Scientist: The target is a DUF3077 domain-containing protein from Gammaproteobacteria: MTKGLPDPPVRATTAASSFSTCESSHPPLFAVRSGVDYEDALVHLSTLLKGAFATNLKALELAKGTCRDLLLSNDHGLDSAKAVVEALLDGVERQQLAGRKVVPGI

The starting nanobody, numbered sequentially along its chain, is: EVQLVESGGGLVQPGGSLRLSCVGSGRVSLFPFMGWYRQAPGQEPEFLARINILDKAKYADSVKGRFTISRDLAKSTVYLQMDYLKPEDTAVYYCNALRVSRGEEAWGQGTQVTVSS

Predicted structure:
């Protein structure tokens, strides 16, 4: 355990995560960079989820039969991902309330 | 670089309704939290409602069931629908946008709401 004066709040950040290797046929083309602020990453992820929801909804309007059933299953998966992101955003917000002074009108 | 402007305040009778609007400029859509506060003279600011980037809302107990926060992405506008207004709701109402990790917060100038006979 660390002793002495309290450290300043530590902001959670991303770890490096490389991807896009085409089933290991080449080195990763892309990566999530290390050190990206957690809240910023969640905002970006939220934007991606909103796009996926919109795409899936439009596809459902066009699909029939088995294809429609697969899209409904995908919709449930997207709902789960959204719920996880919402919980993480709630956690970020809770951190803000604990230490924040409100000064309206500036 | 985010600017917020509130509007829709005014004088209303008890039991009446008002809809406040908060128009954002700049990159306000990238802020994960937008919300409403109010402050009466000589009192501490009071949290009322907030909506997050995924459209999940939270409300203070004092306004739950009477106030509704919403937004229109196309207009970069966040709304506060206020129903069944009471004299105790009289205050200046402020919109804010918050990005916690960087301590970035934008506030509007406020709009006066007065509930009286």
């Amino acid at each position: 355990m660390t002793k002495g004066l309290p450290d300043p709040p530590v902001r959670a950040t991303t770890a490096a995560s490389s991807f896009s290797t085409c089933e290991s046929s080449h080195p990763p083309l892309f990566a999530v960079r290390s050190g990206v602020d957690y809240e910023d990453a969640l905002v970006h992820l939220s934007t991606l989820l909103k796009g996926a929801f919109a795409t899936n909804l439009k596809a459902l309007e066009l699909a029939k039969g088995t294809c429609r059933d697969l899209l409904l299953s995908n919709d449930h998966g997207l709902d789960s991902a959204k719920a996880v992101v919402e919980a993480l955003l709630d956690g970020v917000e809770r951190q803000q309330l604990a230490g924040r002074k409100v000064v309206p009108g500036i | 670089e985010v600017q917020l402007v509130e509007s829709g305040g005014g004088l209303v009778q008890p039991g009446g309704s008002l809809r406040l609007s908060c128009v954002g400029s700049g990159r306000v859509s990238l802020f994960p939290f937008m919300g409403w506060y109010r402050q009466a003279p000589g009192q501490e600011p009071e949290f009322l409602a907030r909506i997050n980037i995924l459209d999940k809302a939270k409300y203070a107990d004092s306004v739950k069931g009477r106030f509704t926060i919403s937004r229109d992405l196309a207009k970069s506008t966040v709304y506060l629908q206020m129903d069944y207004l009471k004299p105790e709701d009289t205050a200046v109402y402020y919109c804010n946008a918050l990005r916690v990790s960087r301590g970035e917060e934008a506030w509007g100038q406020g709009t006066q709401v007065t509930v009286s006979s």

Colleague: Every structure and outcome here is computed, not measured.

Scientist: Binder P32 rests on the target's E39 and V43, and binder E105 pairs with target R100. Does P32D with E105T make a stronger binder?

Colleague: No, it is predicted to be far weaker, with no reliable pose. Aspartate may be repelled by target E39, and threonine cannot keep the salt bridge, but their effects can't be separated.

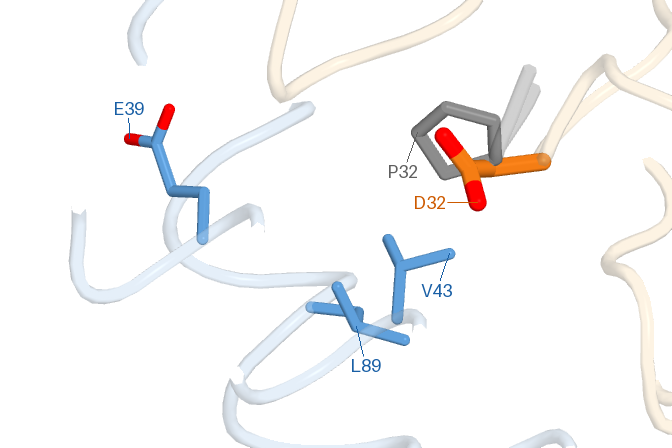
P32D near target E39, V43 and L89, with the old side chain gray, the new one orange and target residues blue. The close-ups each come from a single predicted structure, whose polar contacts are dashed; the text follows the consensus of the predictions, so the two can differ.

Scientist: Binder L54 nestles among target S46, K50, K82, V85, E86 and L89, while binder V100 touches target E39, V92 and Q96. Does L54F with V100L raise, lower or preserve binding?

Colleague: It lowers predicted binding and leaves the pose uncertain. Either larger side chain might crowd its site.

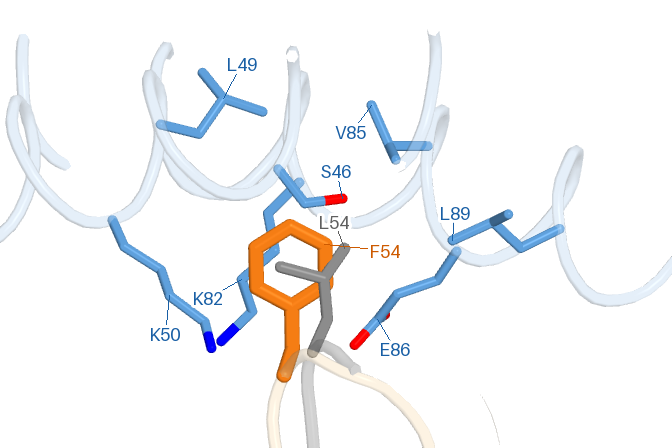
L54F among target S46, K50, V85, E86 and L89.

Scientist: Binder L98 leans on target Q96. Is L98V predicted to strengthen or weaken binding?

Colleague: To strengthen it, so this becomes the running best. Valine meets target L97, as do binder F33 and R50, although R50 loses its salt bridge to target D90. The shorter side chain may let these residues close around that leucine.

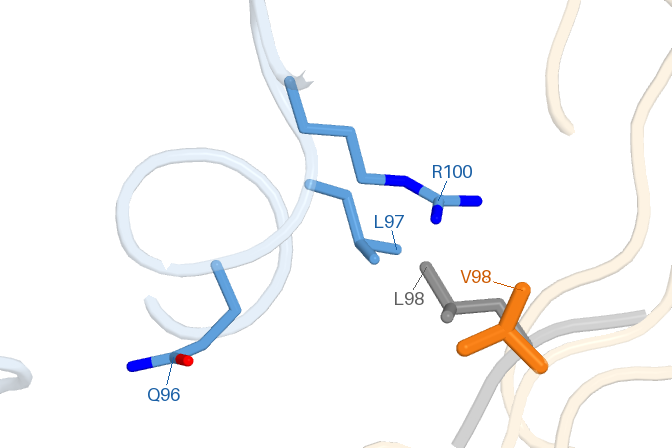
L98V beside target Q96, L97 and R100.

Scientist: Binder R99 only grazes target E39 and D40. Does R99K retain less affinity than the running best?

Colleague: No, predicted affinity is about the same, so arginine stays. Lysine forms a salt bridge with target D40, apparently for little net benefit.

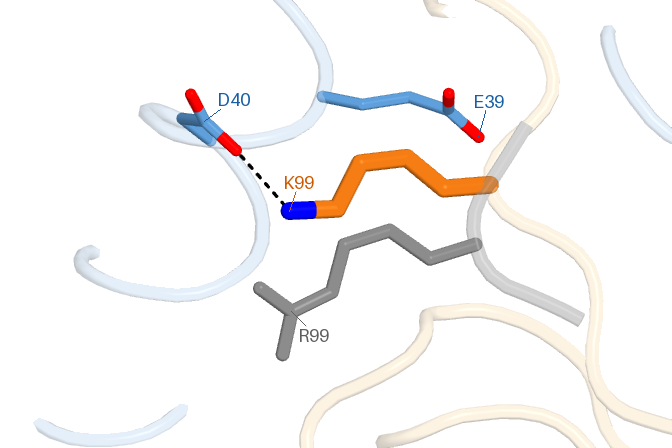
R99K near target E39 and D40.

Scientist: Binder K58 forms salt bridges with target D90 and E93. Does K58Y make a better or worse binder?

Colleague: Neither; the prediction is comparable, and lysine stays. Tyrosine lies against both acids and hydrogen bonds to D90, perhaps compensating for the lost charge pairing.

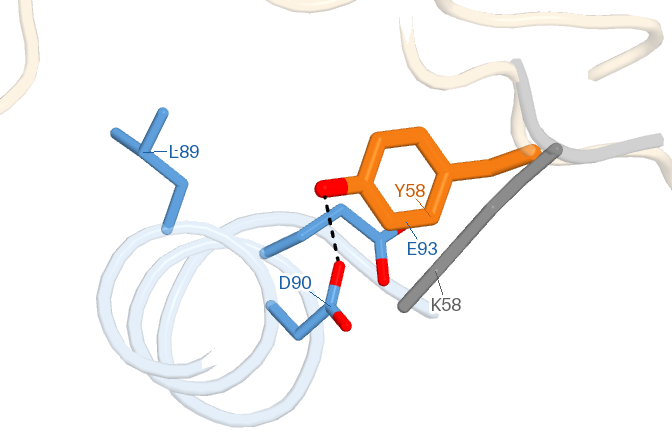
K58Y beside target L89, D90 and E93.

Scientist: Binder I53 makes a backbone hydrogen bond to target K50. Is the I53K design stronger than the running best?

Colleague: No, it is modelled as weaker. The bond survives and lysine touches target V43, but a positive charge near target K50 may be unfavorable.

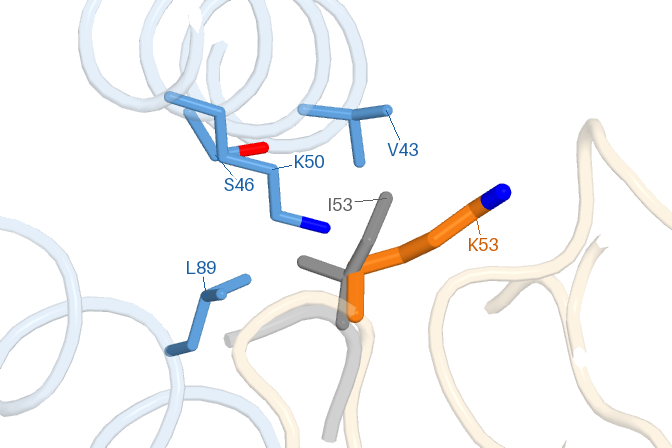
I53K near target V43, S46 and K50.

Scientist: Binder V100 touches target E39, Q96 and L97, with a backbone hydrogen bond to E39. What does V100I do to binding?

Colleague: It preserves predicted binding, and valine stays. Isoleucine makes the same contacts, so its extra carbon seems to add little.

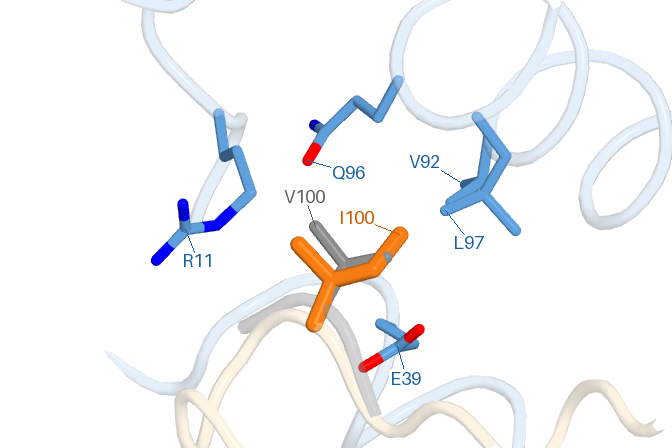
V100I among target E39, V92, Q96 and L97.

Scientist: Binder S101 touches target D37 and hydrogen bonds to target E39 and D40. Should S101L strengthen or weaken binding?

Colleague: It is predicted to weaken it. Leucine contacts target R11, Y38 and E39 but keeps only the backbone hydrogen bond. This acidic patch probably prefers a hydroxyl.

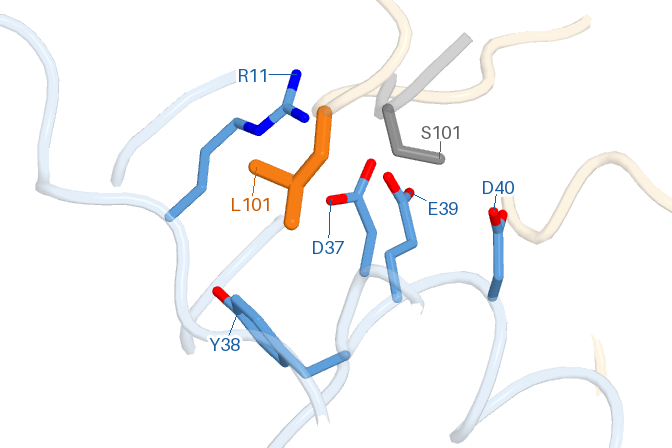
S101L near target R11, D37, Y38, E39 and D40.

Scientist: Binder S29 has no lasting contact, while F33 sits against target L89, V92, E93 and L97. Does S29E with F33Y retain less affinity?

Colleague: No, it is expected to hold more, and both replacements carry forward. Tyrosine keeps the ring's contacts and hydrogen bonds to the backbone of target L89, while glutamate just brushes target V43. The new bond could help, but neither replacement is tested alone.

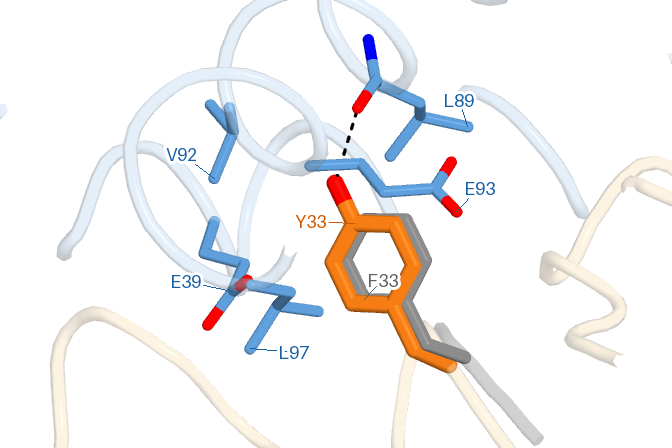
F33Y against target L89, V92, E93 and L97.

Scientist: Binder R99 now pairs with target D40. Does R99K make this binder better or worse?

Colleague: Neither; predicted binding stays comparable, and arginine remains. Lysine keeps the salt bridge, suggesting that either positive side chain serves.

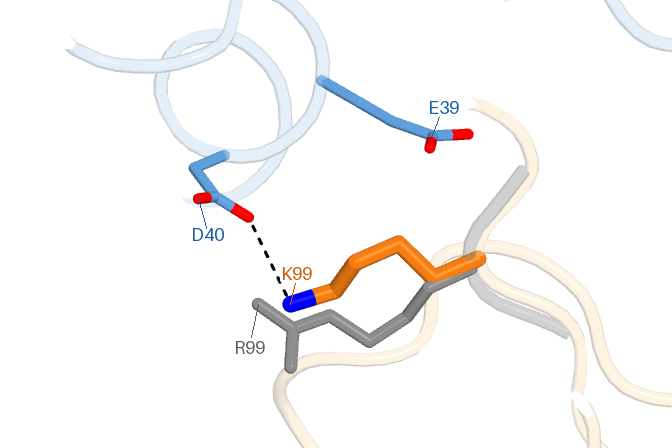
R99K beside target E39 and D40.

Scientist: Binder N52 touches target L89. Is N52Y a stronger binder than the running best?

Colleague: Yes, it is predicted to be stronger, and it is kept. Tyrosine spreads across target L89, D90 and E93 and hydrogen bonds to D90. A ring with a polar tip seems to suit this partly greasy, partly acidic helix.

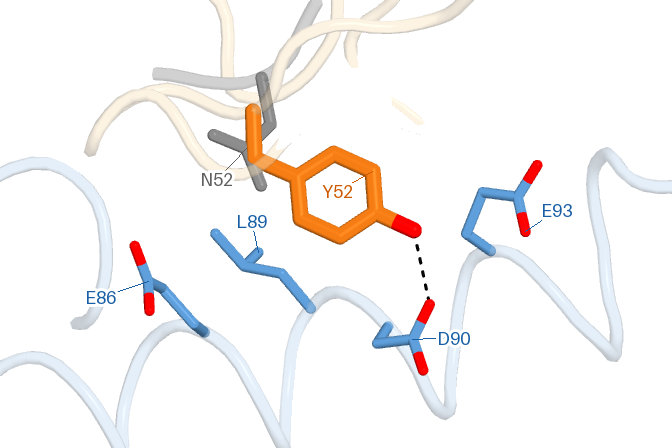
N52Y beside target E86, L89, D90 and E93.

Scientist: Binder V98 rests on target L97. Does V98N raise, lower or preserve binding?

Colleague: It lowers computed binding sharply. Asparagine hardly reaches that leucine, and binder Y33 and R50 lose it too. A polar amide probably disrupts this small hydrophobic cluster.

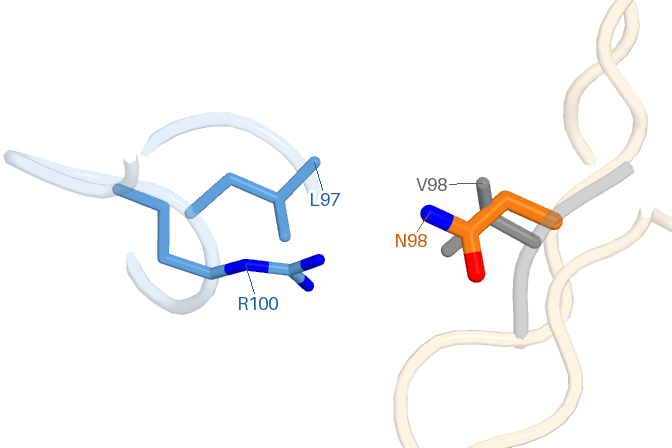
V98N near target L97 and R100.

Scientist: Binder Y33 contacts target L89, E93 and L97, while binder R50 pairs with that glutamate and also touches L97. Would Y33L with R50S strengthen or weaken binding?

Colleague: It is predicted to weaken it greatly. Leucine touches only target E93, and serine makes no consistent contact. Losing ring packing, a hydrogen bond and a salt bridge together is the likely cause.

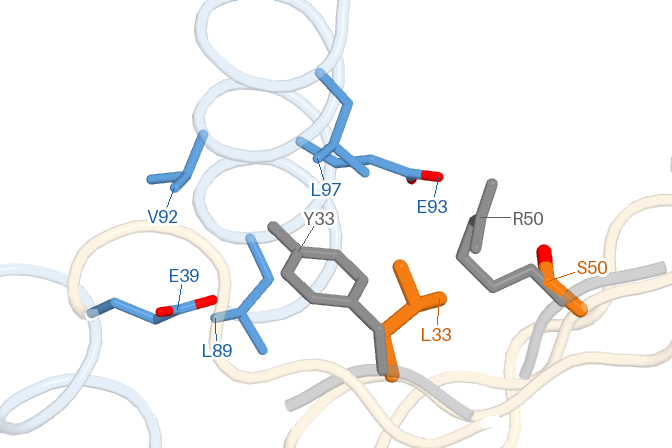
Y33L and R50S near target L89, V92, E93 and L97.

Scientist: Binder Y52 covers target L89, D90 and E93, hydrogen bonding to D90. Does Y52W retain less affinity?

Colleague: Yes, predicted affinity falls. Tryptophan covers the same residues without that bond, which suggests the tyrosine hydroxyl matters.

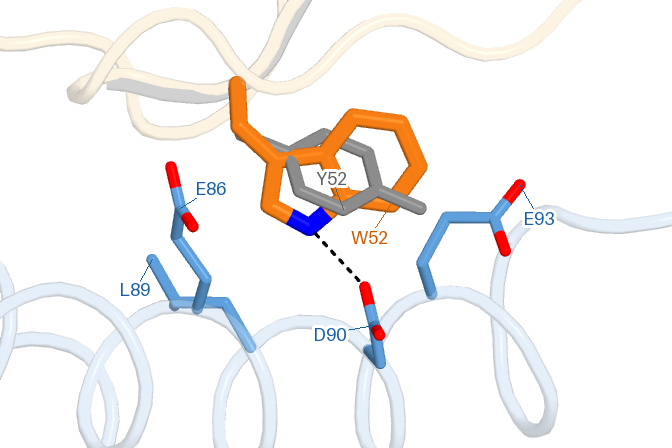
Y52W beside target E86, L89, D90 and E93.

Scientist: Binder R50 pairs with target E93 and touches L97, but lies near the target's positive R100. Does R50W make a better or worse binder?

Colleague: A far worse one, by prediction. Tryptophan still touches target E93 and L97, but the salt bridge goes, and binder Y33 and Y52 lose some packing. These losses seem to outweigh any relief from charge repulsion.

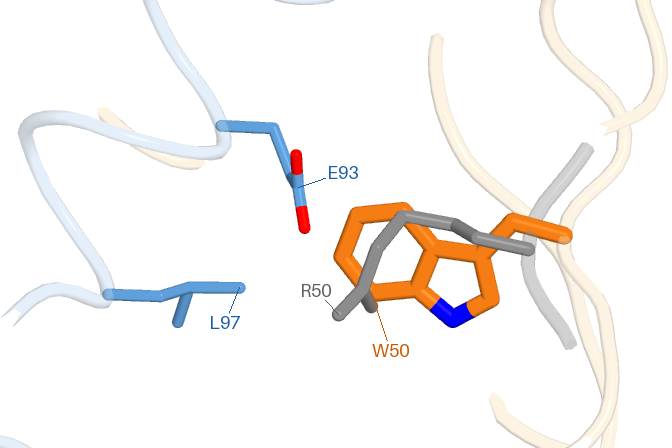
R50W against target E93 and L97.

Scientist: Binder Y52 hydrogen bonds to target D90, and binder E105 pairs with target R100. Is Y52L with E105M stronger than the running best?

Colleague: No, it is computed to be weaker. Leucine touches target E86 and L89, and methionine finds no stable partner. Both polar interactions vanish, and either loss could be responsible.

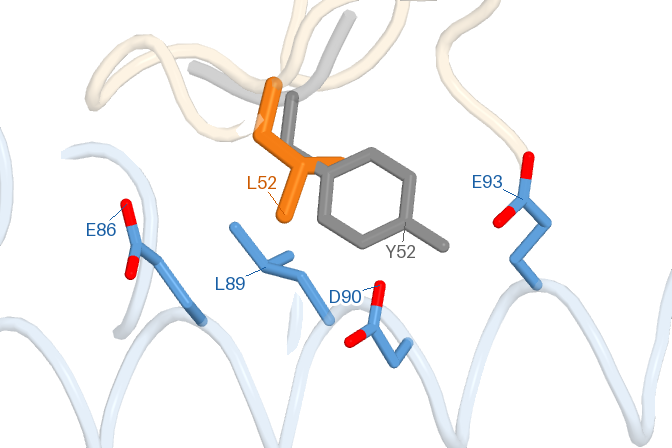
Y52L near target E86, L89, D90 and E93.

Scientist: Binder Y33 and Y52 both lie against target L89 and E93. What does Y33K with Y52R do to binding?

Colleague: It greatly lowers predicted binding, and the pose shifts. Lysine pairs with target E93, and arginine with target E86, D90 and E93, while binder Y37 and P45 leave target V102. Salt bridges apparently can't substitute for the rings' fit.

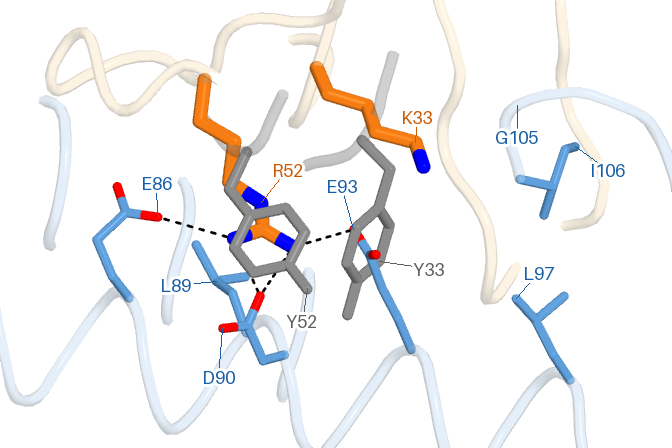
Y52R and Y33K near target E86, L89, D90, E93 and L97.

Scientist: Is Y52R alone, replacing the binder's ring over target L89, D90 and E93, predicted to strengthen or weaken binding?

Colleague: To weaken it greatly, even with Y33 present. Arginine again pairs with the three acids, but binder Y33 loses its packing on target L89, and binder R50 leaves target L97. Matching the charges seems to disturb the neighbors.

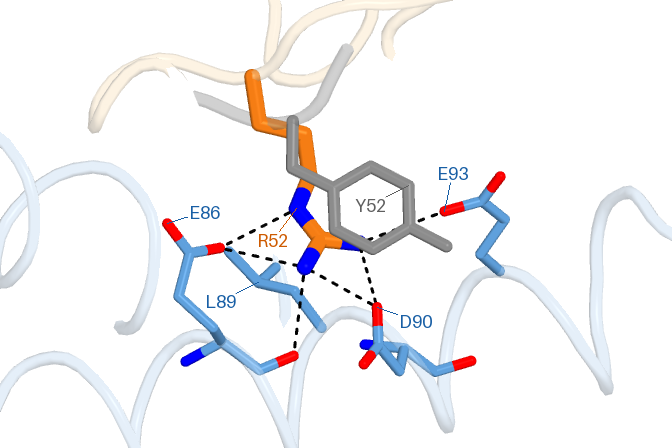
Y52R among target E86, L89, D90 and E93.

Scientist: Binder S101 now hydrogen bonds to target D37 and E39. Does S101T retain less affinity?

Colleague: No, about the same is predicted, so serine stays. Threonine keeps those bonds and adds contacts with target R11 and Y38. Unlike leucine it has a hydroxyl, which probably explains why it is tolerated.

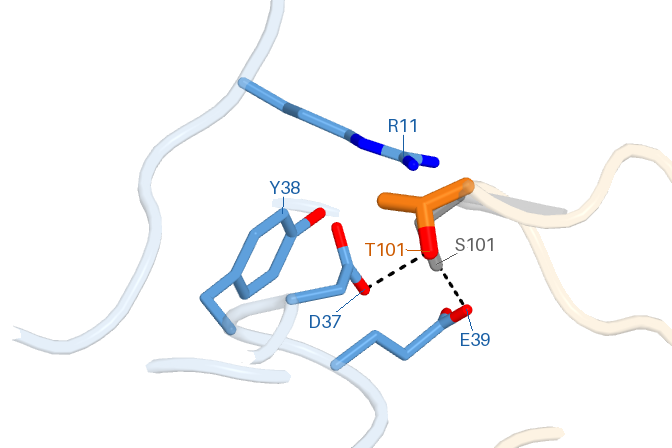
S101T near target R11, D37, Y38 and E39.

Scientist: Which design is best overall?

Colleague: The one carrying S29E, F33Y, N52Y and L98V, which has a confidently modelled interface and is predicted to bind far better than the start: EVQLVESGGGLVQPGGSLRLSCVGSGRVELFPYMGWYRQAPGQEPEFLARIYILDKAKYADSVKGRFTISRDLAKSTVYLQMDYLKPEDTAVYYCNAVRVSRGEEAWGQGTQVTVSS

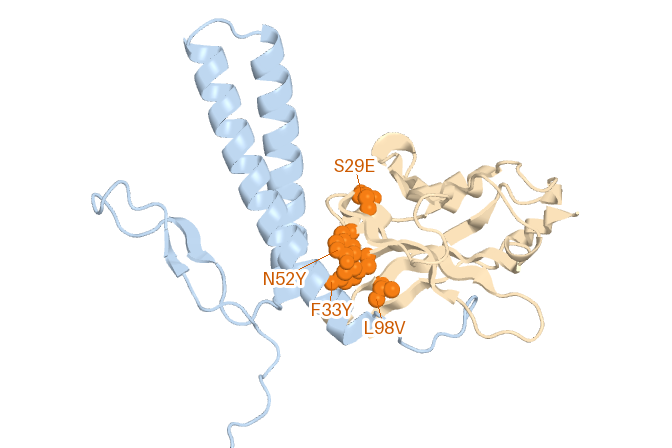
The final complex, with the target pale blue, the binder pale orange and side chains that differ from the start as orange spheres.

Scientist: What does this target want from a binder?

Colleague: The predictions favor a close fit along the target helix bearing L89, D90, E93 and L97. That means tyrosines at binder positions 33 and 52 for packing and hydrogen bonding, arginine at 50 to pair with target E93, and a compact hydrophobic valine at 98 against target L97. At binder 101, they favor serine or threonine facing the target's acidic D37 and E39. Tyrosine at binder 58, lysine at 99 and isoleucine at 100 are tolerated without gain.

They disfavor lysine at binder 53, asparagine at 98, leucine at 101, and tryptophan at 50 or 52. Binder P32, L54 and E105 seem worth keeping, though that evidence comes only from paired replacements. Despite the helix's acidity, the predictions strongly oppose trading the binder's Y52 for arginine, whose extra salt bridges appear to come at the cost of the surrounding packing.